How can a small helical protein hold a surface made mostly of loops, where greasy side chains, charged groups and exposed backbone each call for a different partner? This site on 3-oxoacyl-[acyl-carrier-protein] reductase poses that problem for a 92-residue minibinder.

Target sequence: MVDLRNQIAIITGAGRGIGFATAKILGGYGATPIICDVLPESELSKTIDHLQSNGIDSFSYRVDVTNKEQIDKMVQDVLERWGHIDILVNNAGLTRDAALLRMKDEDWHLVLNVCLQGTYQCTKSVLKSMVKRRYGRIINISSVVGVIGNAGQVNYSSAKAAIIGFTKSLAREIASRGITVNAIAPGFFDTDMTRNLPEAIKEGWINQIPVGRLGQPEEIAEAVAFLSSQAAAYITGQTLHINGGMVMY

Starting binder: GQQELVKLLIDAIPDFGFLNVMKAAAKYFYEERKDLVKSGKLSKKKAKKMFKQLYKDLQKEFAKKYGEDSRKENFEDIKDYWKKVLKELLAQ

Backbone model:
């Protein structure tokens, strides 16, 4: 039974998709989700309204995870308001696909900056507080493509693979401090963006999945909630592969 | 219609990747029309025109969301696959 009452959770990329589902699920277990995203304030306000309509006390920050000063300001404000940060979910990411032969250097750098550098910067910003309190849960959202690759996504696959190495190294470094660091590698998931595609189009992707369907964002979010809980104290440095059996490690 | 489908496909790119979405779109067109082309109910000339129109519509919608420079780069990476699918359809 997951109980996150009195927990403060920063979730990056939480304005939509898996990040939003994570904020909603953690909030449903009693956490205060702190929404971090680059979306306009009007969109973040709608996200907060939705959470509040479900009885979830929450707050939002418009923060670009490639901007260290914005991250540090958010973390400072959260610490001033709530006194502690218990959970960090590094979910912010984006793609700029191209075959390597045609990939622009700036798209290579952008994807690594958002996905990998952003994970590094947010983690570093909260870590001092977690070490001081001797408690923390850091969950890094990787991807199945960081494990098996995907044509046209050398930048994204590289960043998501690097998150797994980051997770392992940090876990070893701080395990004695009451902090766990884990990754989740999602497979193919059904989102608001893909829900209305003809089923025949999705069938090609679904045929690769032994469970026989796309995952739901809530199925990632529940795993995040478990890894965030006291029950997961012995789980650190691990990558949880959630993909309906598409790949096995 | 086709404009709705094109919009849904472009919106799926962040979740599945550009190449995966574009390959799925080409395969979908092929599967929907291969028997019609084989039987002669859809002429090869018309099938080719329709396939090229879908490719153009996807490029136009992609450019609205990602910009023209990104369109040029990404669609260069998929054009040979689309040509291959078209050849297979017309070989029916």
């Amino acid at each position: 039974m997951v109980d996150l009452r009195n927990q403060i959770a920063i979730i990056t990329g939480a304005g939509r998709g898996i990040g939003f589902a994570t904020a909603k699920i953690l909030g449903g277990y009693g956490a205060t989700p702190i929404i971090c995203d680059v979306l306009p304030e009007s969109e973040l306000s709608k996200t907060i309204d939705h959470l509040q309509s479900n009885g979830i006390d929450s707050f939002s920050y418009r923060v670009d995870v490639t901007n260290k000063e914005q991250i540090d300001k958010m973390v400072q404000d959260v610490l001033e308001r709530w006194g502690h940060i218990d959970i960090l979910v590094n979910n912010a990411g984006l793609t700029r696909d191209a075959a390597l032969l045609r990939m622009k250097d700036e798209d290579w750098h952008l994807v690594l900056n958002v996905c990998l550098q952003g994970t590094y910067q947010c983690t570093k910003s909260v870590l001092k507080s977690m070490v001081k309190r001797r408690y923390g849960r850091i969950i890094n959202i990787s991807s199945v493509v960081g494990v098996i690759g995907n044509a046209g996504q050398v930048n994204y696959s590289s960043a998501k693979a690097a998150i797994i190495g980051f997770t392992k190294s940090l876990a070893r470094e701080i395990a004695s401090r009451g902090i766990t660091v884990n990754a989740i590698a999602p497979g193919f998931f059904d989102t608001d963006m893909t829900r209305n595609l003809p089923e025949a189009i999705k069938e090609g992707w679904i045929n690769q999945i032994p469970v026989g369907r796309l995952g739901q964002p809530e199925e990632i979010a529940e795993a995040v909630a478990f890894l965030s809980s006291q029950a997961a104290a012995y789980i650190t440095g691990q990558t949880l592969h959630i993909n309906g059996g598409m790949v096995m490690y | 219609g086709q404009q709705e489908l094109v919009k849904l496909l472009i919106d799926a790119i962040p979740d599945f990747g550009f190449l995966n979405v574009m390959k799925a779109a080409a395969k979908y067109f092929y599967e929907e029309r291969k028997d019609l082309v084989k039987s002669g109910k859809l002429s090869k000339k018309k099938a080719k025109k329709m396939f090229k129109q879908l490719y153009k519509d996807l490029q136009k919608e992609f450019a609205k969301k990602y910009g023209e420079d990104s369109r040029k780069e990404n669609f260069e990476d998929i054009k040979d696959y689309w040509k291959k699918v078209l050849k297979e359809l017309l070989a029916q």

Every structure here, and every gain, loss or tie in binding, is computed rather than measured. Each mutant is compared with the parent, the best design so far. All edits are in the binder, and target residues are identified as such.

Problem: What happens to predicted affinity when Leu9→Arg + Tyr28→Asn is introduced?

Solution: Predicted affinity falls sharply, and the parent stays. Leu9 in helix 1 rests against target Leu197 and Ile201, and Tyr28 in helix 2 against target Ala200 and Ile201. The mutant cannot be placed reliably on the target. Polar replacements probably suit this hydrophobic patch poorly, though neither edit is tested alone.

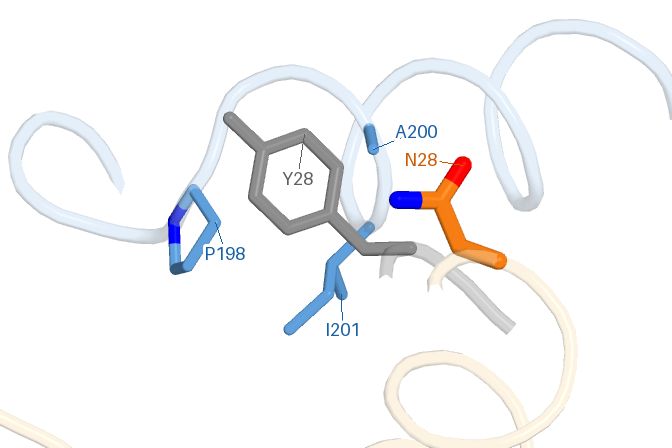
Tyr28→Asn beside target Pro198, Ala200 and Ile201, with the old side chain gray, the new one orange and target residues blue. Dashes in these pictures mark polar contacts in a single prediction; the text follows the consensus of the predictions, so the two can differ.

Problem: True or false: Asp15→Gln + Leu19→Met weakens predicted binding.

Solution: False; predicted binding strengthens, and this mutant becomes the parent. In helix 1, Asp15 hydrogen-bonds to target Thr191, whereas Gln15 lies against target Phe188 and Phe189 and bonds to the latter's backbone. In helix 2, Met19 loses the steady contact Leu19 makes with target Ala151. A longer, neutral amide may suit the aromatic loop better, but the credit cannot be divided between the edits.

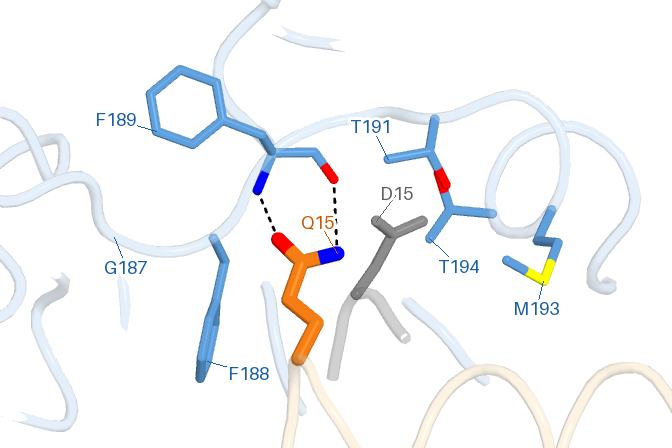
Asp15→Gln beside target Phe188, Phe189 and Thr191.

Problem: After Leu8→Ala, does modelled binding go down?

Solution: No, it stays about level in the model, and the parent is kept. Leu8 in helix 1 touches target Met193, Asn196 and Leu197, while alanine reaches only the last. The extra bulk appears to add little.

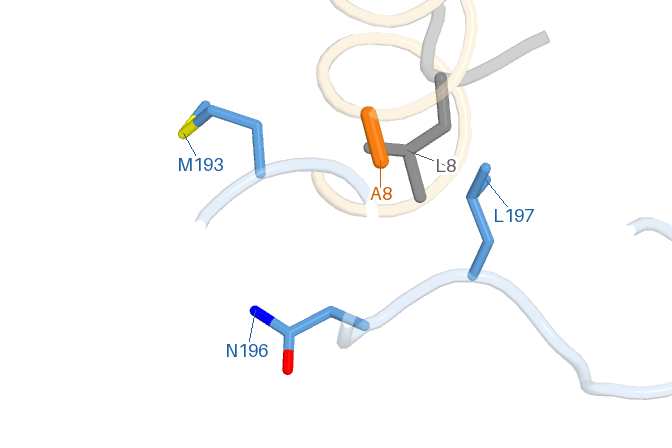
Leu8→Ala beside target Met193, Asn196 and Leu197.

Problem: What would you expect Glu73→Arg to do to binding, if anything?

Solution: The prediction is stronger binding, and the edit is carried forward. Glu73 in helix 4 leans on target Arg102. Arginine keeps that contact, reaches target Lys104 and forms a salt bridge with target Asp107. Pairing with the acid plausibly outweighs the cost of bringing a positive charge near the lysine.

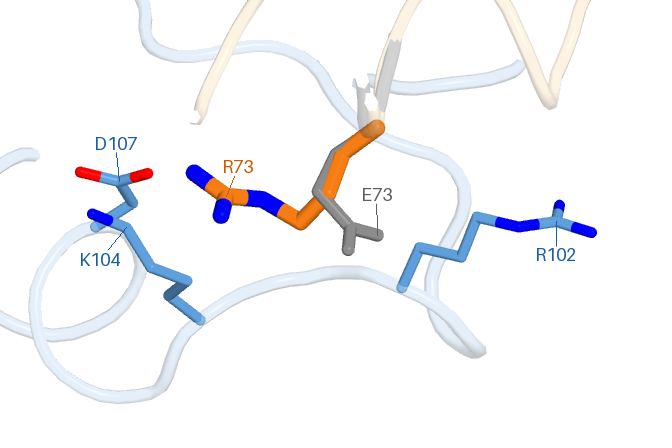
Glu73→Arg beside target Arg102, Lys104 and Asp107, with the old binder laid onto the new pose.

Problem: How does computed affinity respond to Gly17→Asn + Arg73→Gln?

Solution: Computed affinity drops steeply, so the parent stands. Gly17, in a binder loop, only grazes the target, and Asn17 adds a hydrogen bond to target Asn150. Gln73, however, gives up the salt bridge to target Asp107, while binder Asn74 and Asp77 lose their hydrogen bonds to the target backbone. The missing charge, the loss of a flexible glycine, or both may unsettle helix 4.

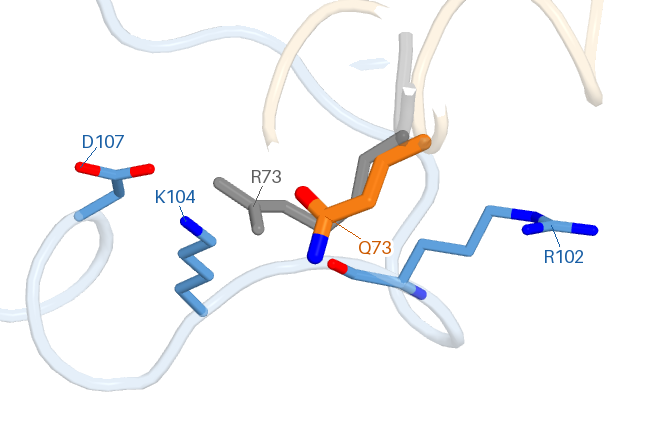
Arg73→Gln beside target Arg102, Lys104 and Asp107.

Problem: True or false: Asp77→Tyr gives a weaker predicted binder.

Solution: True, it is predicted to be weaker, and Asp77 is retained. This helix 4 acid forms a salt bridge with target Arg102 and a hydrogen bond with the backbone of target Ala99. Tyrosine still touches that alanine but makes neither bond. Contacts gained elsewhere apparently fail to make up for the lost charge pair.

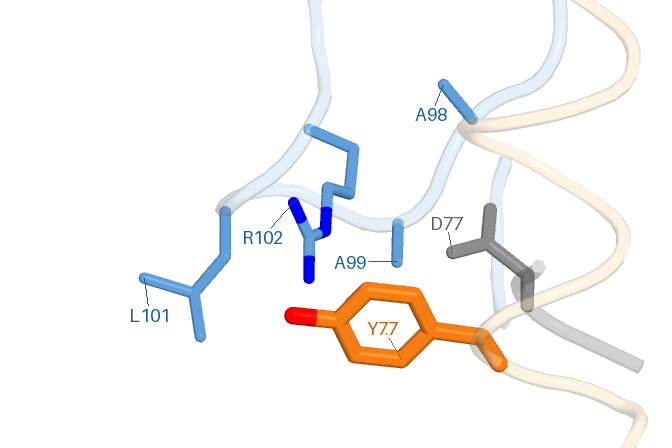
Asp77→Tyr beside target Ala99 and Arg102.

Problem: Does predicted binding decline after Asp11→Tyr?

Solution: No, the prediction is about the same, and the parent is unchanged. Both side chains lie against target Met193 from helix 1. An aromatic ring seems to offer no advantage over the small acid here.

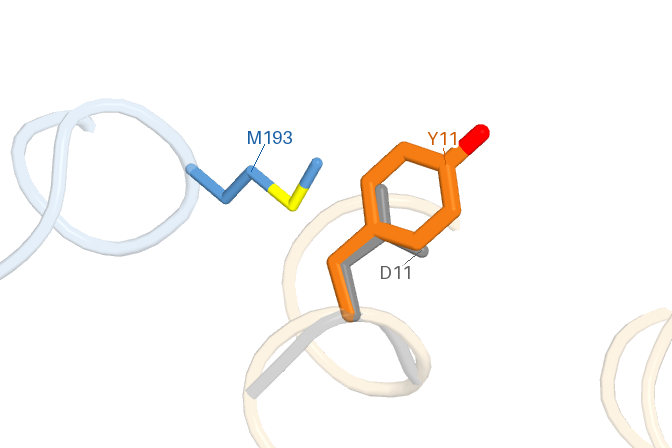
Asp11→Tyr beside target Met193.

Problem: What effect on binding, if any, would you expect from Asp69→Thr + Asn74→Lys?

Solution: Binding is predicted to be far weaker, and neither edit is kept. In the parent's helix 4, Asp69 only brushes target Lys104, while Asn74 hydrogen-bonds to the backbone of target Asp97. The mutant has no dependable bound structure. A long, positive lysine may be unable to replace that short amide, but the edits' effects are not separated.

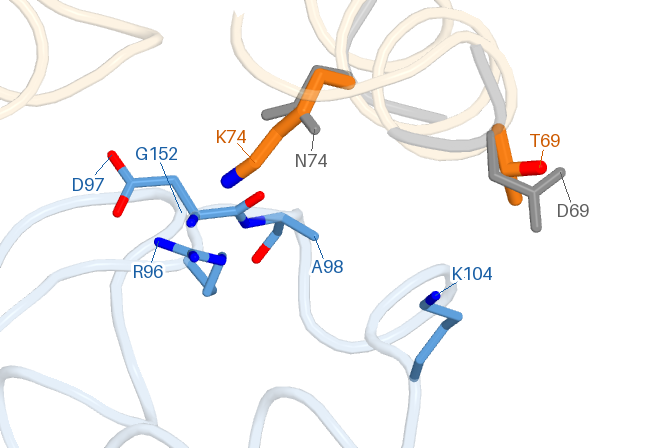
Asp69→Thr + Asn74→Lys near target Arg96, Asp97 and Lys104, with the mutant laid onto the parent's pose.

Problem: What happens to modelled affinity when Leu8→Ala is introduced into the present parent, which carries Arg73?

Solution: Modelled affinity holds roughly steady, and the parent stays. This time both leucine and alanine touch target Asn196 and Leu197, again suggesting that position 8 does not need a large side chain.

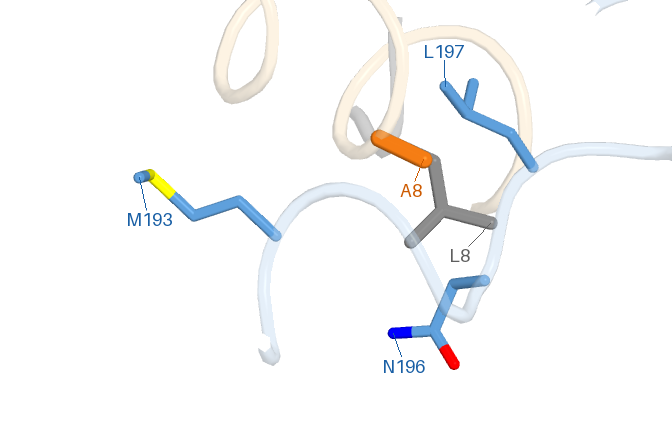
Leu8→Ala near target Met193, Asn196 and Leu197.

Problem: True or false: Met19→Phe loosens computed binding.

Solution: False; computed binding tightens, giving a new parent. Met19 hardly reaches target Ala151 and Gly152, whereas Phe19 settles against both and against target Ala99. These small residues probably leave room for a broad, rigid ring. Nearby, binder Arg73 gains a hydrogen bond to the backbone of target Arg102, while binder Asp77 loses its hold on target Ala99.

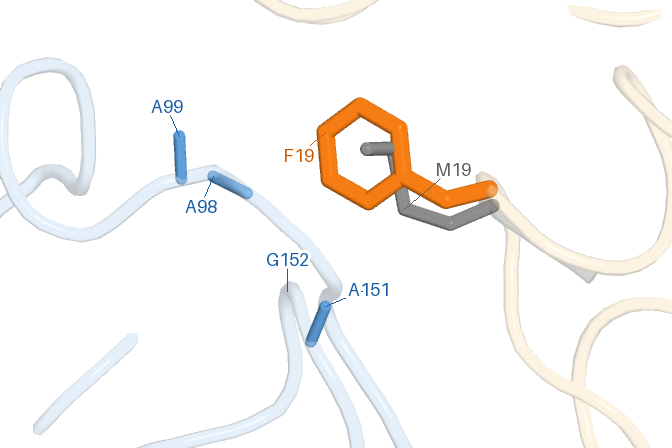
Met19→Phe beside target Ala99, Ala151 and Gly152.

Problem: After Phe18→Lys + Asn20→Tyr, does predicted binding go down?

Solution: Yes, predicted binding falls a long way, and the parent remains. In helix 2, Phe18 rests on target Asp97 and bonds to it through its own backbone, while Asn20 hydrogen-bonds to target Asn150. The mutant's placement is too uncertain to read contacts from. Losing the ring's packing or the amide's bond could dislodge this end of the helix.

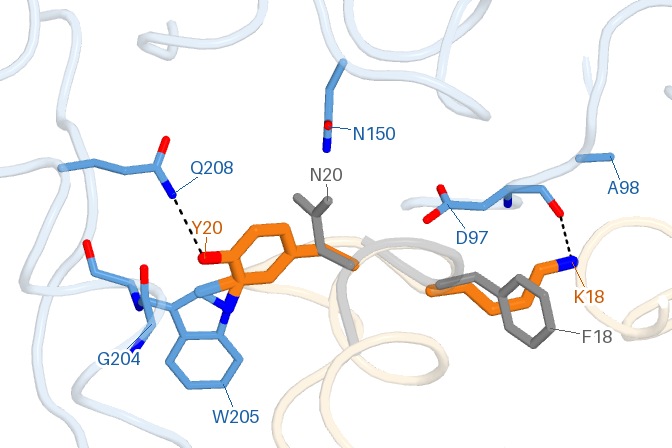
Phe18→Lys + Asn20→Tyr near target Asp97, Asn150 and Trp205.

Problem: What would you expect Leu8→Ser + Asp11→Gly to do to binding strength?

Solution: It raises predicted binding strength, and both edits pass into the parent. Ser8 keeps the contact with target Leu197 but lets go of target Asn196, and Gly11 scarcely meets target Met193, on which Asp11 rests. Some packing on target Trp205 and Leu214 also disappears. The contacts do not explain this gain.

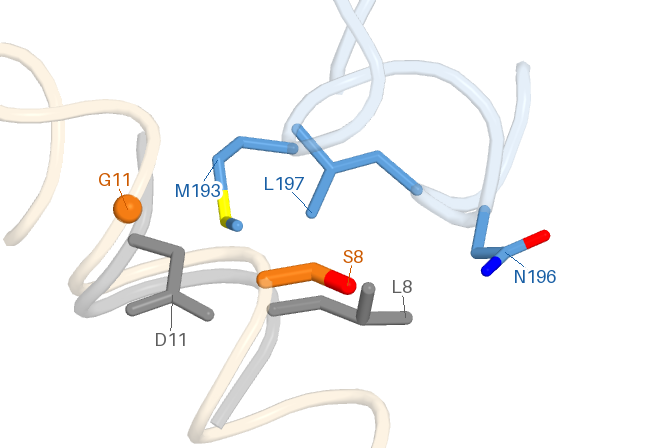
Leu8→Ser + Asp11→Gly beside target Met193, Asn196 and Leu197.

Problem: What becomes of predicted affinity with Gly11→Ile + Arg73→His?

Solution: Predicted affinity falls, and the parent is retained. Ile11 restores packing against target Met193. His73 still touches target Arg102 but loses arginine's bond to that residue's backbone, along with the contact with target Lys104 and the salt bridge to target Asp107. Histidine, shorter and mostly neutral, is the likelier cause, although isoleucine may contribute.

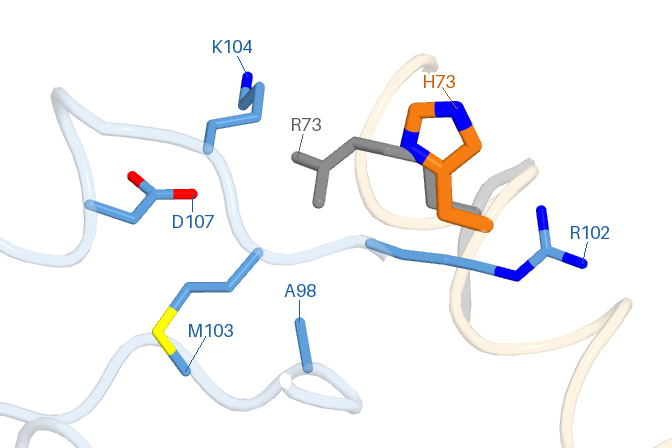
Arg73→His beside target Arg102, Lys104 and Asp107.

Problem: True or false: Phe16→Ala + Tyr28→Ala weakens modelled binding.

Solution: True, modelled binding weakens, and the edits are set aside. Phe16 in helix 1 nestles among target Phe188, Thr194 and Trp205; alanine keeps only the tryptophan contact and a backbone hydrogen bond to target Asn150. Tyr28 spans target Pro198, Ala200 and Ile201, while Ala28 reaches only the isoleucine. Less buried hydrophobic surface is the probable cause, with each ring's share unknown.

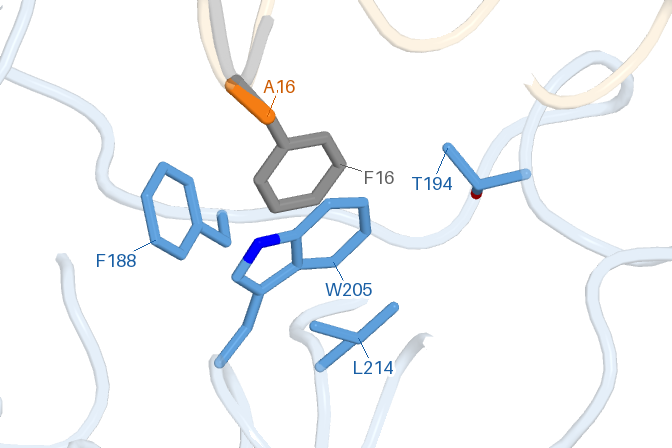
Phe16→Ala beside target Phe188, Thr194, Trp205 and Leu214.

The best design overall carries Leu8→Ser + Asp11→Gly + Asp15→Gln + Leu19→Phe + Glu73→Arg. It is predicted to bind far better than the start, with a confidently modelled interface.

Final binder: GQQELVKSLIGAIPQFGFFNVMKAAAKYFYEERKDLVKSGKLSKKKAKKMFKQLYKDLQKEFAKKYGEDSRKRNFEDIKDYWKKVLKELLAQ

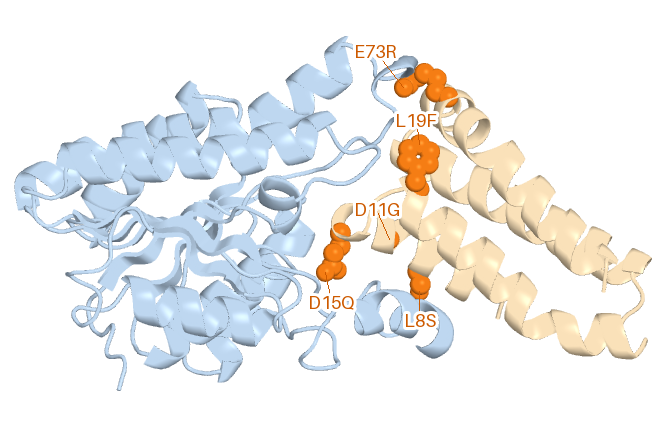
The whole final complex, with the target pale blue, the binder pale orange and side chains that differ from the start as orange spheres.

The predictions favor hydrophobic cover on one side of this site and matched charges on the other. Binder Leu9, Phe16 and Tyr28 cover the patch around target Phe188, Leu197, Ile201 and Trp205, with a neutral amide at binder position 15 reaching the adjacent loop backbone. Single edits give the clearest support for an aromatic ring at position 19 over target Ala99, Ala151 and Gly152, arginine at 73 facing target Asp107, and aspartate at 77 facing target Arg102.

Paired edits suggest, less directly, keeping binder Gly17 and Phe18, along with Asn20 and Asn74, whose short amides bond to target loops. Binder positions 8 and 11 can be small. For predicted affinity, avoid shrinking the hydrophobic anchors or making them polar, removing the helix 4 charge pairs, and replacing the short amides with bulky side chains.